# A nanobody at the surface of a bacterial NUDIX hydrolase

The target, a bacterial NUDIX hydrolase: MHAQPKLTVDAVVFDGEDRLLLIKRKSAPFKGYYALPGGFVEVGETVEQAACRELMEETGVTAKKPQLVGIYSAPGRDPRGHVVSIAFLMELTKATAKAGDDAAAAEFVTDWRSKQLAFDHNKIVSDAVALRRERRK

The starting binder, a nanobody: QVQLQESGGGLVQAGGSLRLSCAASGSTSNIFEMGWYRQAPGKLRELVAAIDSLDYTQYADSVKGRFTISRDNAKNTVYLQMNSLKAEDTAVYYCNAEVLIDTKDYSYWGQGTQVTVSS

The predicted pose of the binder on its target:
């Protein structure tokens, strides 16, 4: 009971062909699973800044206009402890030359609807899709 | 800061069973996953089984239905029950612990224990 919840962010980025940007986790937990780009928020940055930073660090991709998808705070969502994630839907601004290349451990995935993602990321993606549909109305 | 002590390896005939144990000591409060990897000569080290702090398990396809990972939190110990052993299971088995300190992950490994399955 002496630890504080930790804060992470996750980024949902689609390209113009309805492909979802995903990484393949190299480490526990969920080693080998597809996951959304993301990571821990650092002291001194906003959650939007953290989402952009983690996106660039993990994928080389830049995106803009982070829109809040939701706050994912179930205590058991992360086996590493009590971790809250703030998820953003973001607009792709520039894909790198490596976007479809496995060299950066990141790819735009066509069949993302059929993938079992790490953590609660399938729910995050579902919520982001619903949000995207609302914006288009 | 985490030490892992493996036991239970040895020589066994095909179709037999072994039970590996791995006890963690030291700074164990931040361990979020423990498991077993194996490495046969000339092969890359591969995951065999893992169990996390939420009791989710992961198994290599080659061992599903034959191996079972379990843990005893009171003793900081994980077990690998290996049934219906095959020659292909011959390898050095390494215990692994994954630890989160602040926002950084650390991996700890045991010395390894030899499992040899004879035909």
């Amino acid at each position: 009971m002496h630890a504080q919840p930790k804060l992470t962010v996750d980024a949902v980025v689609f390209d113009g062909e309805d492909r979802l940007l995903l990484i393949k986790r190299k480490s526990a937990p969920f080693k080998g699973y597809y996951a959304l780009p993301g990571g821990f928020v650092e002291v001194g940055e906003t959650v939007e800044q953290a989402a952009c930073r983690e996106l660039m660090e993990e994928t080389g991709v830049t995106a803009k206009k982070p829109q809040l998808v939701g706050i994912y705070s179930a205590p058991g969502r992360d086996p590493r402890g009590h971790v809250v994630s703030i998820a953003f839907l973001m607009e792709l601004t520039k894909a790198t030359a490596k976007a479809g290349d496995d060299a950066a451990a990141a790819e735009f995935v066509t069949d993302w609807r059929s993938k079992q993602l790490a953590f609660d990321h399938n729910k995050i993606v579902s919520d982001a899709v619903a949000l995207r549909r609302e914006r288009r109305k | 800061q985490v030490q892992l002590q493996e036991s239970g390896g040895g020589l066994v005939q095909a179709g037999g069973s072994l039970r590996l144990s791995c006890a963690a000591s030291g700074s164990t409060s931040n361990i979020f996953e423990m498991g077993w990897y194996r490495q046969a000569p000339g092969k890359l080290r591969e995951l065999v089984a893992a169990i996390d702090s939420l009791d989710y398990t992961q198994y290599a396809d080659s061992v599903k239905g034959r191996f079972t990972i379990s843990r005893d939190n009171a003793k900081n110990t994980v077990y690998l029950q290996m049934n219906s052993l095959k020659a292909e299971d011959t390898a050095v088995y390494y215990c692994n612990a994954e630890v989160l300190i602040d926002t950084k992950d650390y991996s700890y490994w045991g010395q390894g224990t030899q499992v040899t399955v004879s035909s």

The target site included Lys6, Tyr33 and Phe40 on strands, and loop residues Ser27 to Lys31, Pro75, Gly76, Asp78 to Arg80, and Gln116. Numbering runs sequentially along each chain, without antibody conventions. All structures and effects described here were computed, and none was confirmed by experiment.

Each trial was compared with the working design, the best one up to that point. Initially this was the starting nanobody, which could not be placed reliably on the target.

## Positions across the three CDRs

Trial 1 made E33H in CDR1, and predicted affinity went down. Histidine replaced a negative charge with a mostly neutral ring, but neither version had a dependable pose, so contacts could not explain the drop.

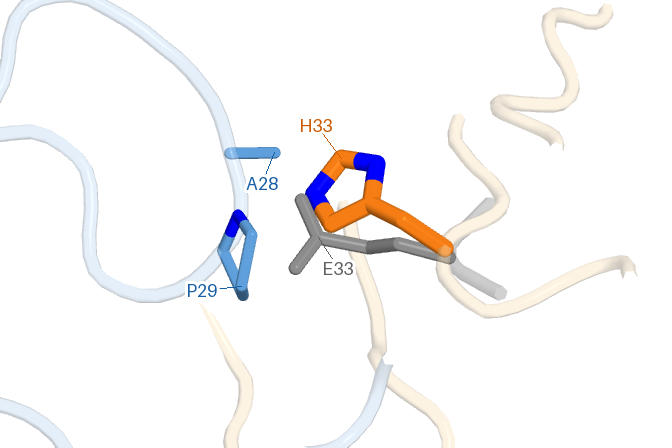
E33H near target Ala28 and Pro29, with the old side chain gray, the new one orange and target residues blue. Only one of the repeated predictions is pictured each time, with dashes for its possible hydrogen bonds; the text counts only contacts that most of the models share.

Trial 2 compared L100Y in CDR3 with the working design, and modelled binding was worse. Exchanging branched leucine for a hydroxyl-bearing ring left the binder's placement unresolved.

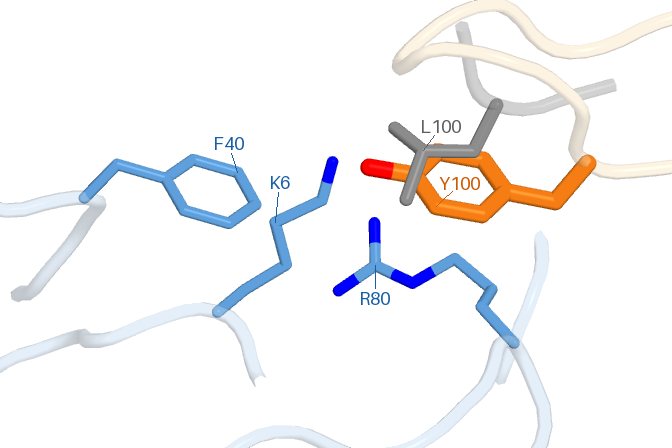
L100Y with target Lys6, Phe40 and Arg80.

Trial 3 altered CDR1 by F32L, which loosened the predicted grip. The side chain stayed hydrophobic but lost its ring, and no trustworthy contacts were available to interpret.

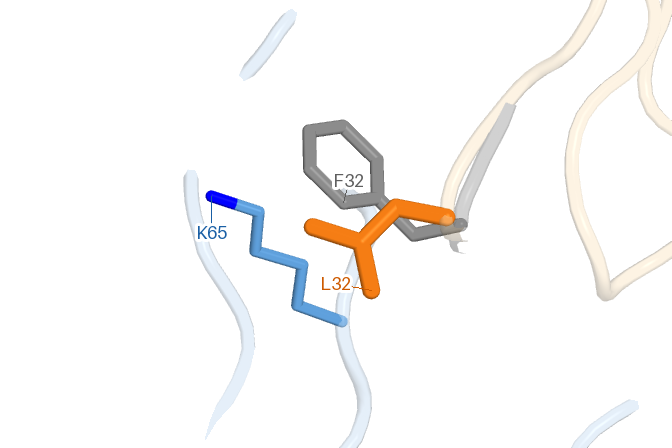
F32L with target Lys65, the old binder overlaid on the new pose.

Trial 4 changed the same position by F32I, and computed binding was impaired. Isoleucine branches closer to the backbone than leucine, but neither improved on phenylalanine or settled the pose.

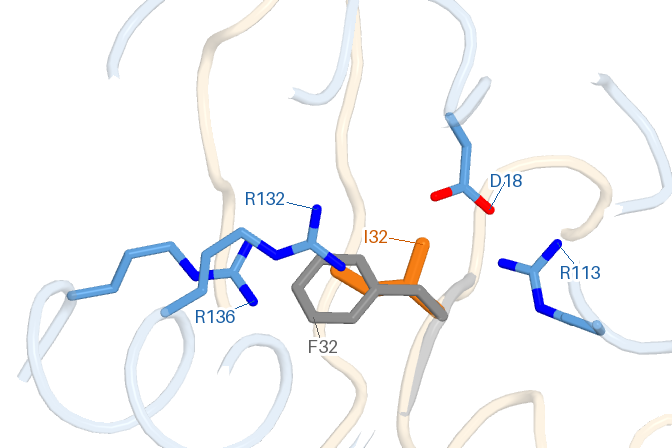
F32I with target Asp18, Arg113, Arg132 and Arg136, the old binder overlaid on the new pose.

Trial 5 made D52G in CDR2, and the outcome was a predicted decline in binding. Glycine removed the charge along with the whole side chain, and the binder's position remained uncertain.

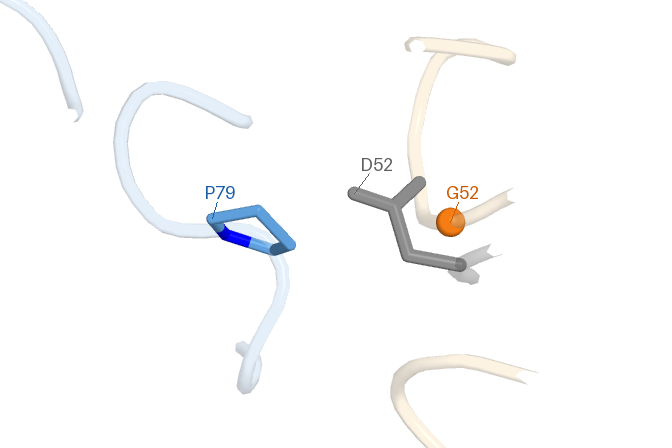
D52G with target Pro79.

Trial 6 introduced F32Y, S53T and T103Y together, and expected affinity was compromised. All three added bulk, one in each CDR. Without a reliable pose or separate tests, none could be singled out.

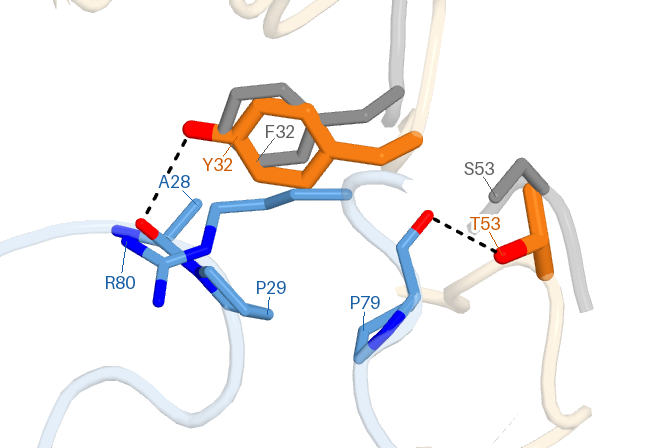
F32Y and S53T with target Ala28, Pro29, Pro79 and Arg80.

Trial 7 combined E33T, L54V and L100F, and predicted affinity fell. The set removed a charge, shortened one hydrophobic side chain and made another aromatic, again without interpretable contacts. The starting nanobody remained the working design.

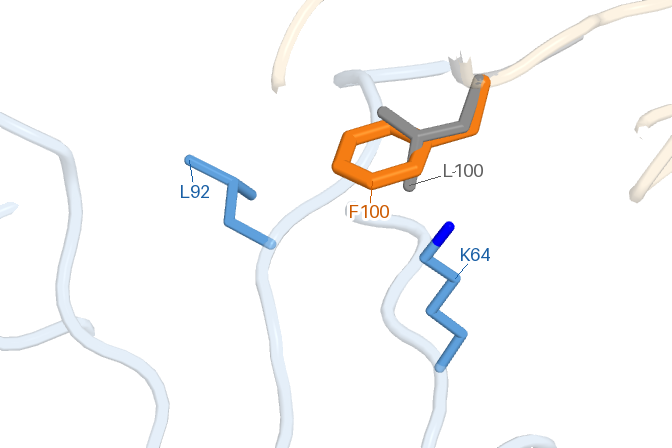
L100F with target Lys64 and Leu92, the old binder overlaid on the new pose.

## CDR2 and position 105 of CDR3

Trial 8 set D52T against the working design, and modelled binding was better. The complex now had a credible pose, with binder Thr52 resting against target Pro79. Threonine is small and uncharged, and its methyl group can meet a proline ring. This may explain why it did better than charged aspartate, whereas glycine, with no side chain to offer, did worse. Thr52 was carried forward.

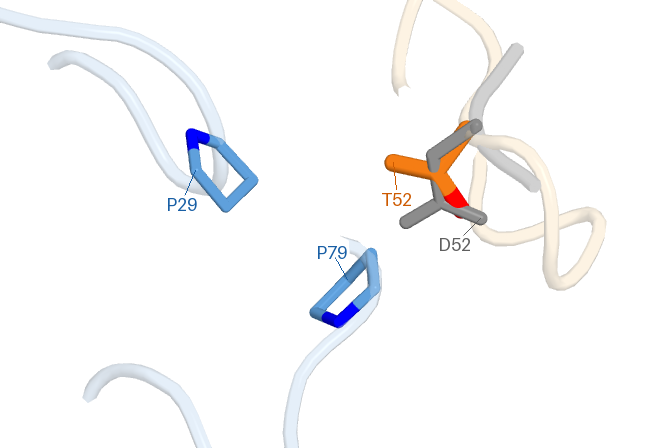
D52T with target Pro29 and Pro79.

Trial 9 altered the binder by L54Y, and its predicted grip loosened greatly. Binder Leu54 had lain against target Gly76 and Pro79, but with tyrosine the pose became unreliable. A broad, rigid ring may fit poorly so close to the backbone of this target loop. Leu54 stayed.

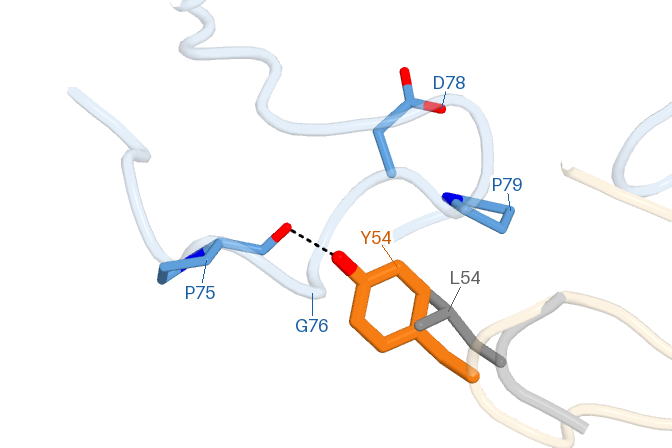
L54Y with target Pro75, Gly76, Asp78 and Pro79.

Trial 10 changed CDR3 by D105N, and a large enhancement of computed binding followed. Binder Asp105 had only grazed target Ser27, Ala28 and Arg80, whereas Asn105 formed a hydrogen bond to the Ala28 backbone. The two side chains are nearly the same size, but asparagine is neutral and can donate a hydrogen bond, which a charged carboxylate cannot. That difference plausibly accounted for the gain, and Asn105 joined the working design.

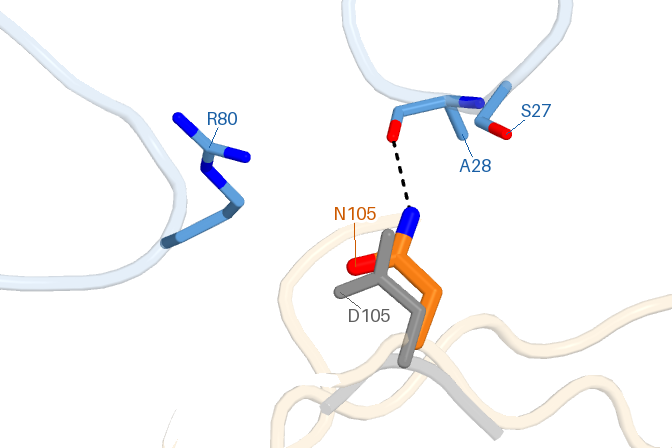
D105N with target Ser27, Ala28 and Arg80.

Trial 11 made Q58F in CDR2, and the outcome was a steep decline in predicted binding. Binder Gln58 had hydrogen-bonded to the backbone of target Lys31 while leaning on target Tyr33. Phenylalanine kept the Tyr33 contact and reached target Phe30, but could not form the hydrogen bond. The added aromatic contact apparently did not compensate for the lost polar one, and Gln58 was retained.

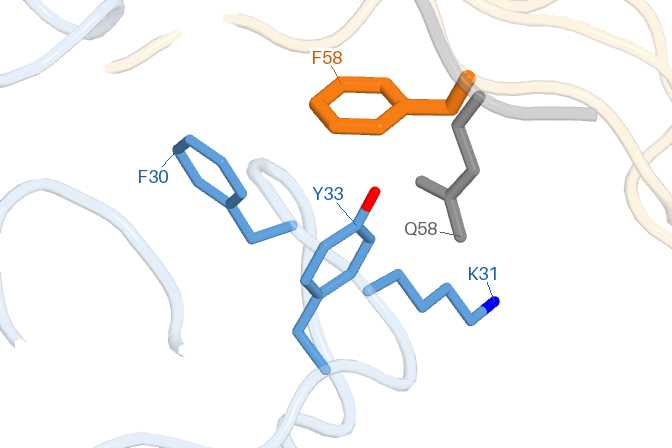
Q58F with target Phe30, Lys31 and Tyr33.

## Around the target's Phe40, Ala28 and Pro79

Trial 12 introduced L54R, L100F and T103Y together, and expected affinity improved. Binder Arg54 lay against target Gly76 and Pro79 as leucine had, perhaps because its flexible chain could adapt where tyrosine's ring could not. Binder Phe100 kept leucine's contacts with target Lys6, Phe40 and Arg80. Binder Tyr103 touched both Lys6 and Phe40, where threonine had reached only Phe40. Elsewhere, binder Phe32 gained a contact with target Pro79.

Aromatic rings generally sit well against other rings and the hydrocarbon stems of lysine and arginine, which could explain the gain, but no mutation was isolated. L100F and T103Y had each appeared in an unsuccessful set earlier, with different partners and before the pose settled. All three mutations were carried forward.

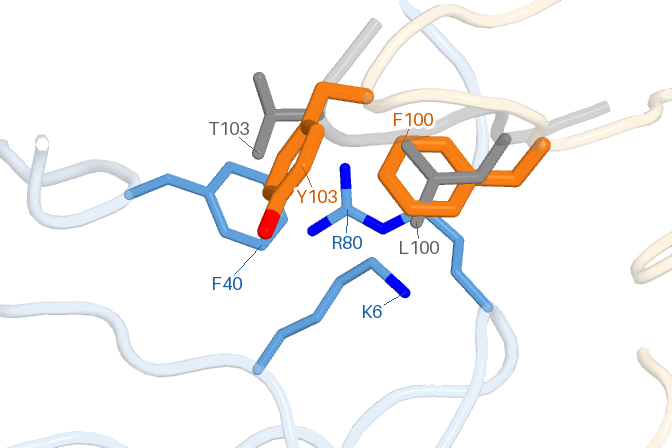
L100F and T103Y with target Lys6, Phe40 and Arg80.

Trial 13 made N105L, and predicted affinity dropped sharply. Leucine could not reproduce asparagine's hydrogen bond to the target Ala28 backbone, and the pose was no longer dependable. Together with trial 10, this suggested that position 105 needed the amide, and that merely being uncharged was insufficient. Asn105 stayed.

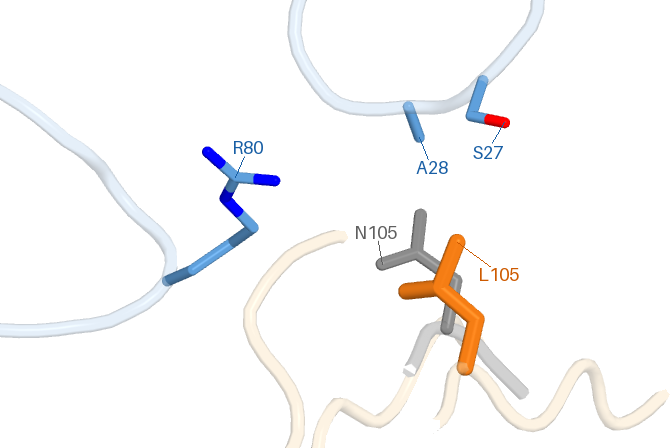
N105L with target Ser27, Ala28 and Arg80, the variant overlaid on the earlier design's pose.

Trial 14 compared F32W with the working design, and modelled binding was far worse. Binder Phe32 had nestled between two target loops, touching Ala28 and Pro29 on one and Pro79 and Arg80 on the other. With tryptophan, no reliable placement remained. Its double ring was perhaps too large for that space, so Phe32 was kept.

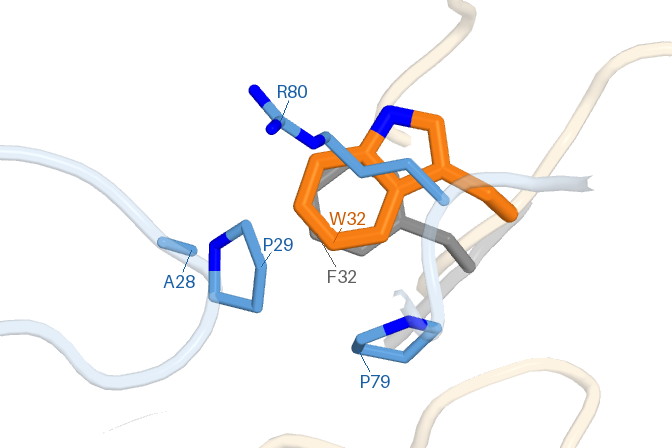
F32W with target Ala28, Pro29, Pro79 and Arg80.

Trial 15 altered the binder by F100D, which greatly loosened the predicted grip. Binder Phe100 had covered target Lys6, Phe40 and Arg80, but aspartate touched only Arg80, and binder Phe32 lost its contact with target Pro79. An acid might seem a natural partner for lysine and arginine, yet no salt bridge appeared. This patch seemed to favor nonpolar coverage over an opposite charge, and Phe100 stayed.

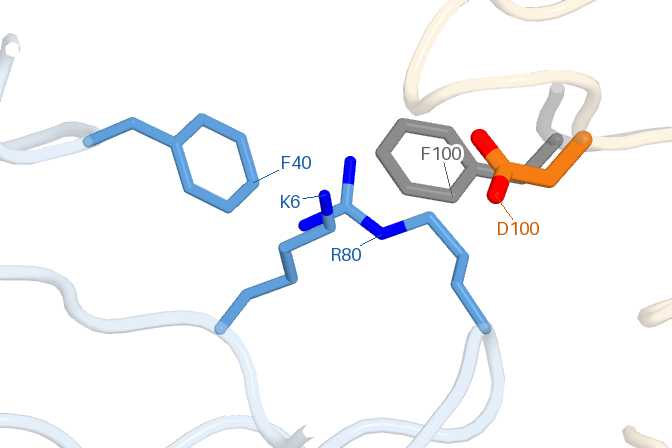
F100D with target Lys6, Phe40 and Arg80.

Trial 16 changed CDR1 by F32D, and computed binding was severely impaired. The ring's contacts with target Ala28, Pro29, Pro79 and Arg80 gave way to an uncertain pose. A short, charged side chain was probably a poor match for this largely nonpolar space. Since leucine, isoleucine and tryptophan had also fallen short, both shape and hydrophobicity appeared to matter, and Phe32 remained.

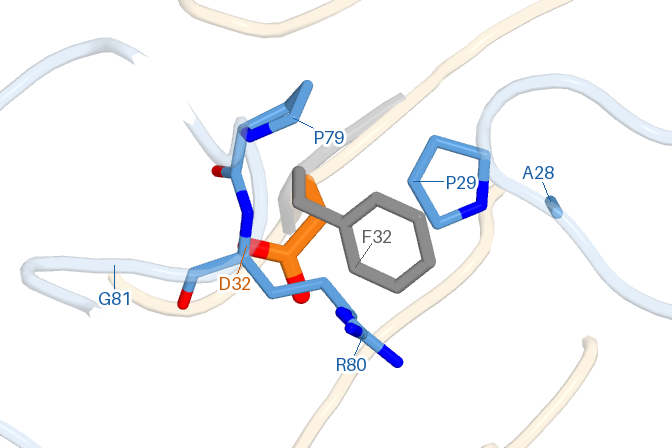
F32D with target Ala28, Pro29, Pro79, Arg80 and Gly81, the variant overlaid on the earlier design's pose.

## The whole interface

The best design came from trial 12 and carried D52T, L54R, L100F, T103Y and D105N. Its modelled interface was reliable, and its predicted binding was far better than that of the starting nanobody.

Its sequence: QVQLQESGGGLVQAGGSLRLSCAASGSTSNIFEMGWYRQAPGKLRELVAAITSRDYTQYADSVKGRFTISRDNAKNTVYLQMNSLKAEDTAVYYCNAEVFIDYKNYSYWGQGTQVTVSS

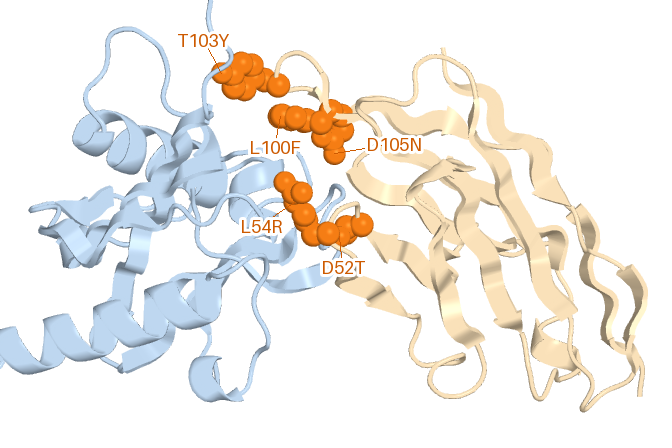
The whole final complex, with the target pale blue, the binder pale orange and side chains that differ from the start as orange spheres.

The predictions favored a binder that covered the target's nonpolar surfaces and hydrogen-bonded to its loop backbones. Phenylalanine at binder position 32 bridged the target's Pro29 and Pro79 loops. Against the Pro79 loop, small, neutral threonine suited position 52, and flexible leucine or arginine was accommodated at 54. Binder Phe100 and Tyr103 covered target Lys6 and Phe40, although their benefit was seen only in combination with Arg54.

Amides were favored at binder positions 58 and 105, where they bonded to the backbones of target Lys31 and Ala28. Other binder contacts were never tested individually: Ser53 bonded to the target Pro79 backbone, Glu98 touched target Ala28, and Tyr56 lay against target Phe30 and Tyr33 while hydrogen-bonding to Tyr33 and Gln116.

The predictions argued against aspartate at binder positions 32, 52, 100 and 105, even with basic residues in the target site. They also disfavored glycine at 52, tyrosine at 54, larger or smaller replacements for Phe32, and trading either backbone-bonding amide for a hydrophobic side chain.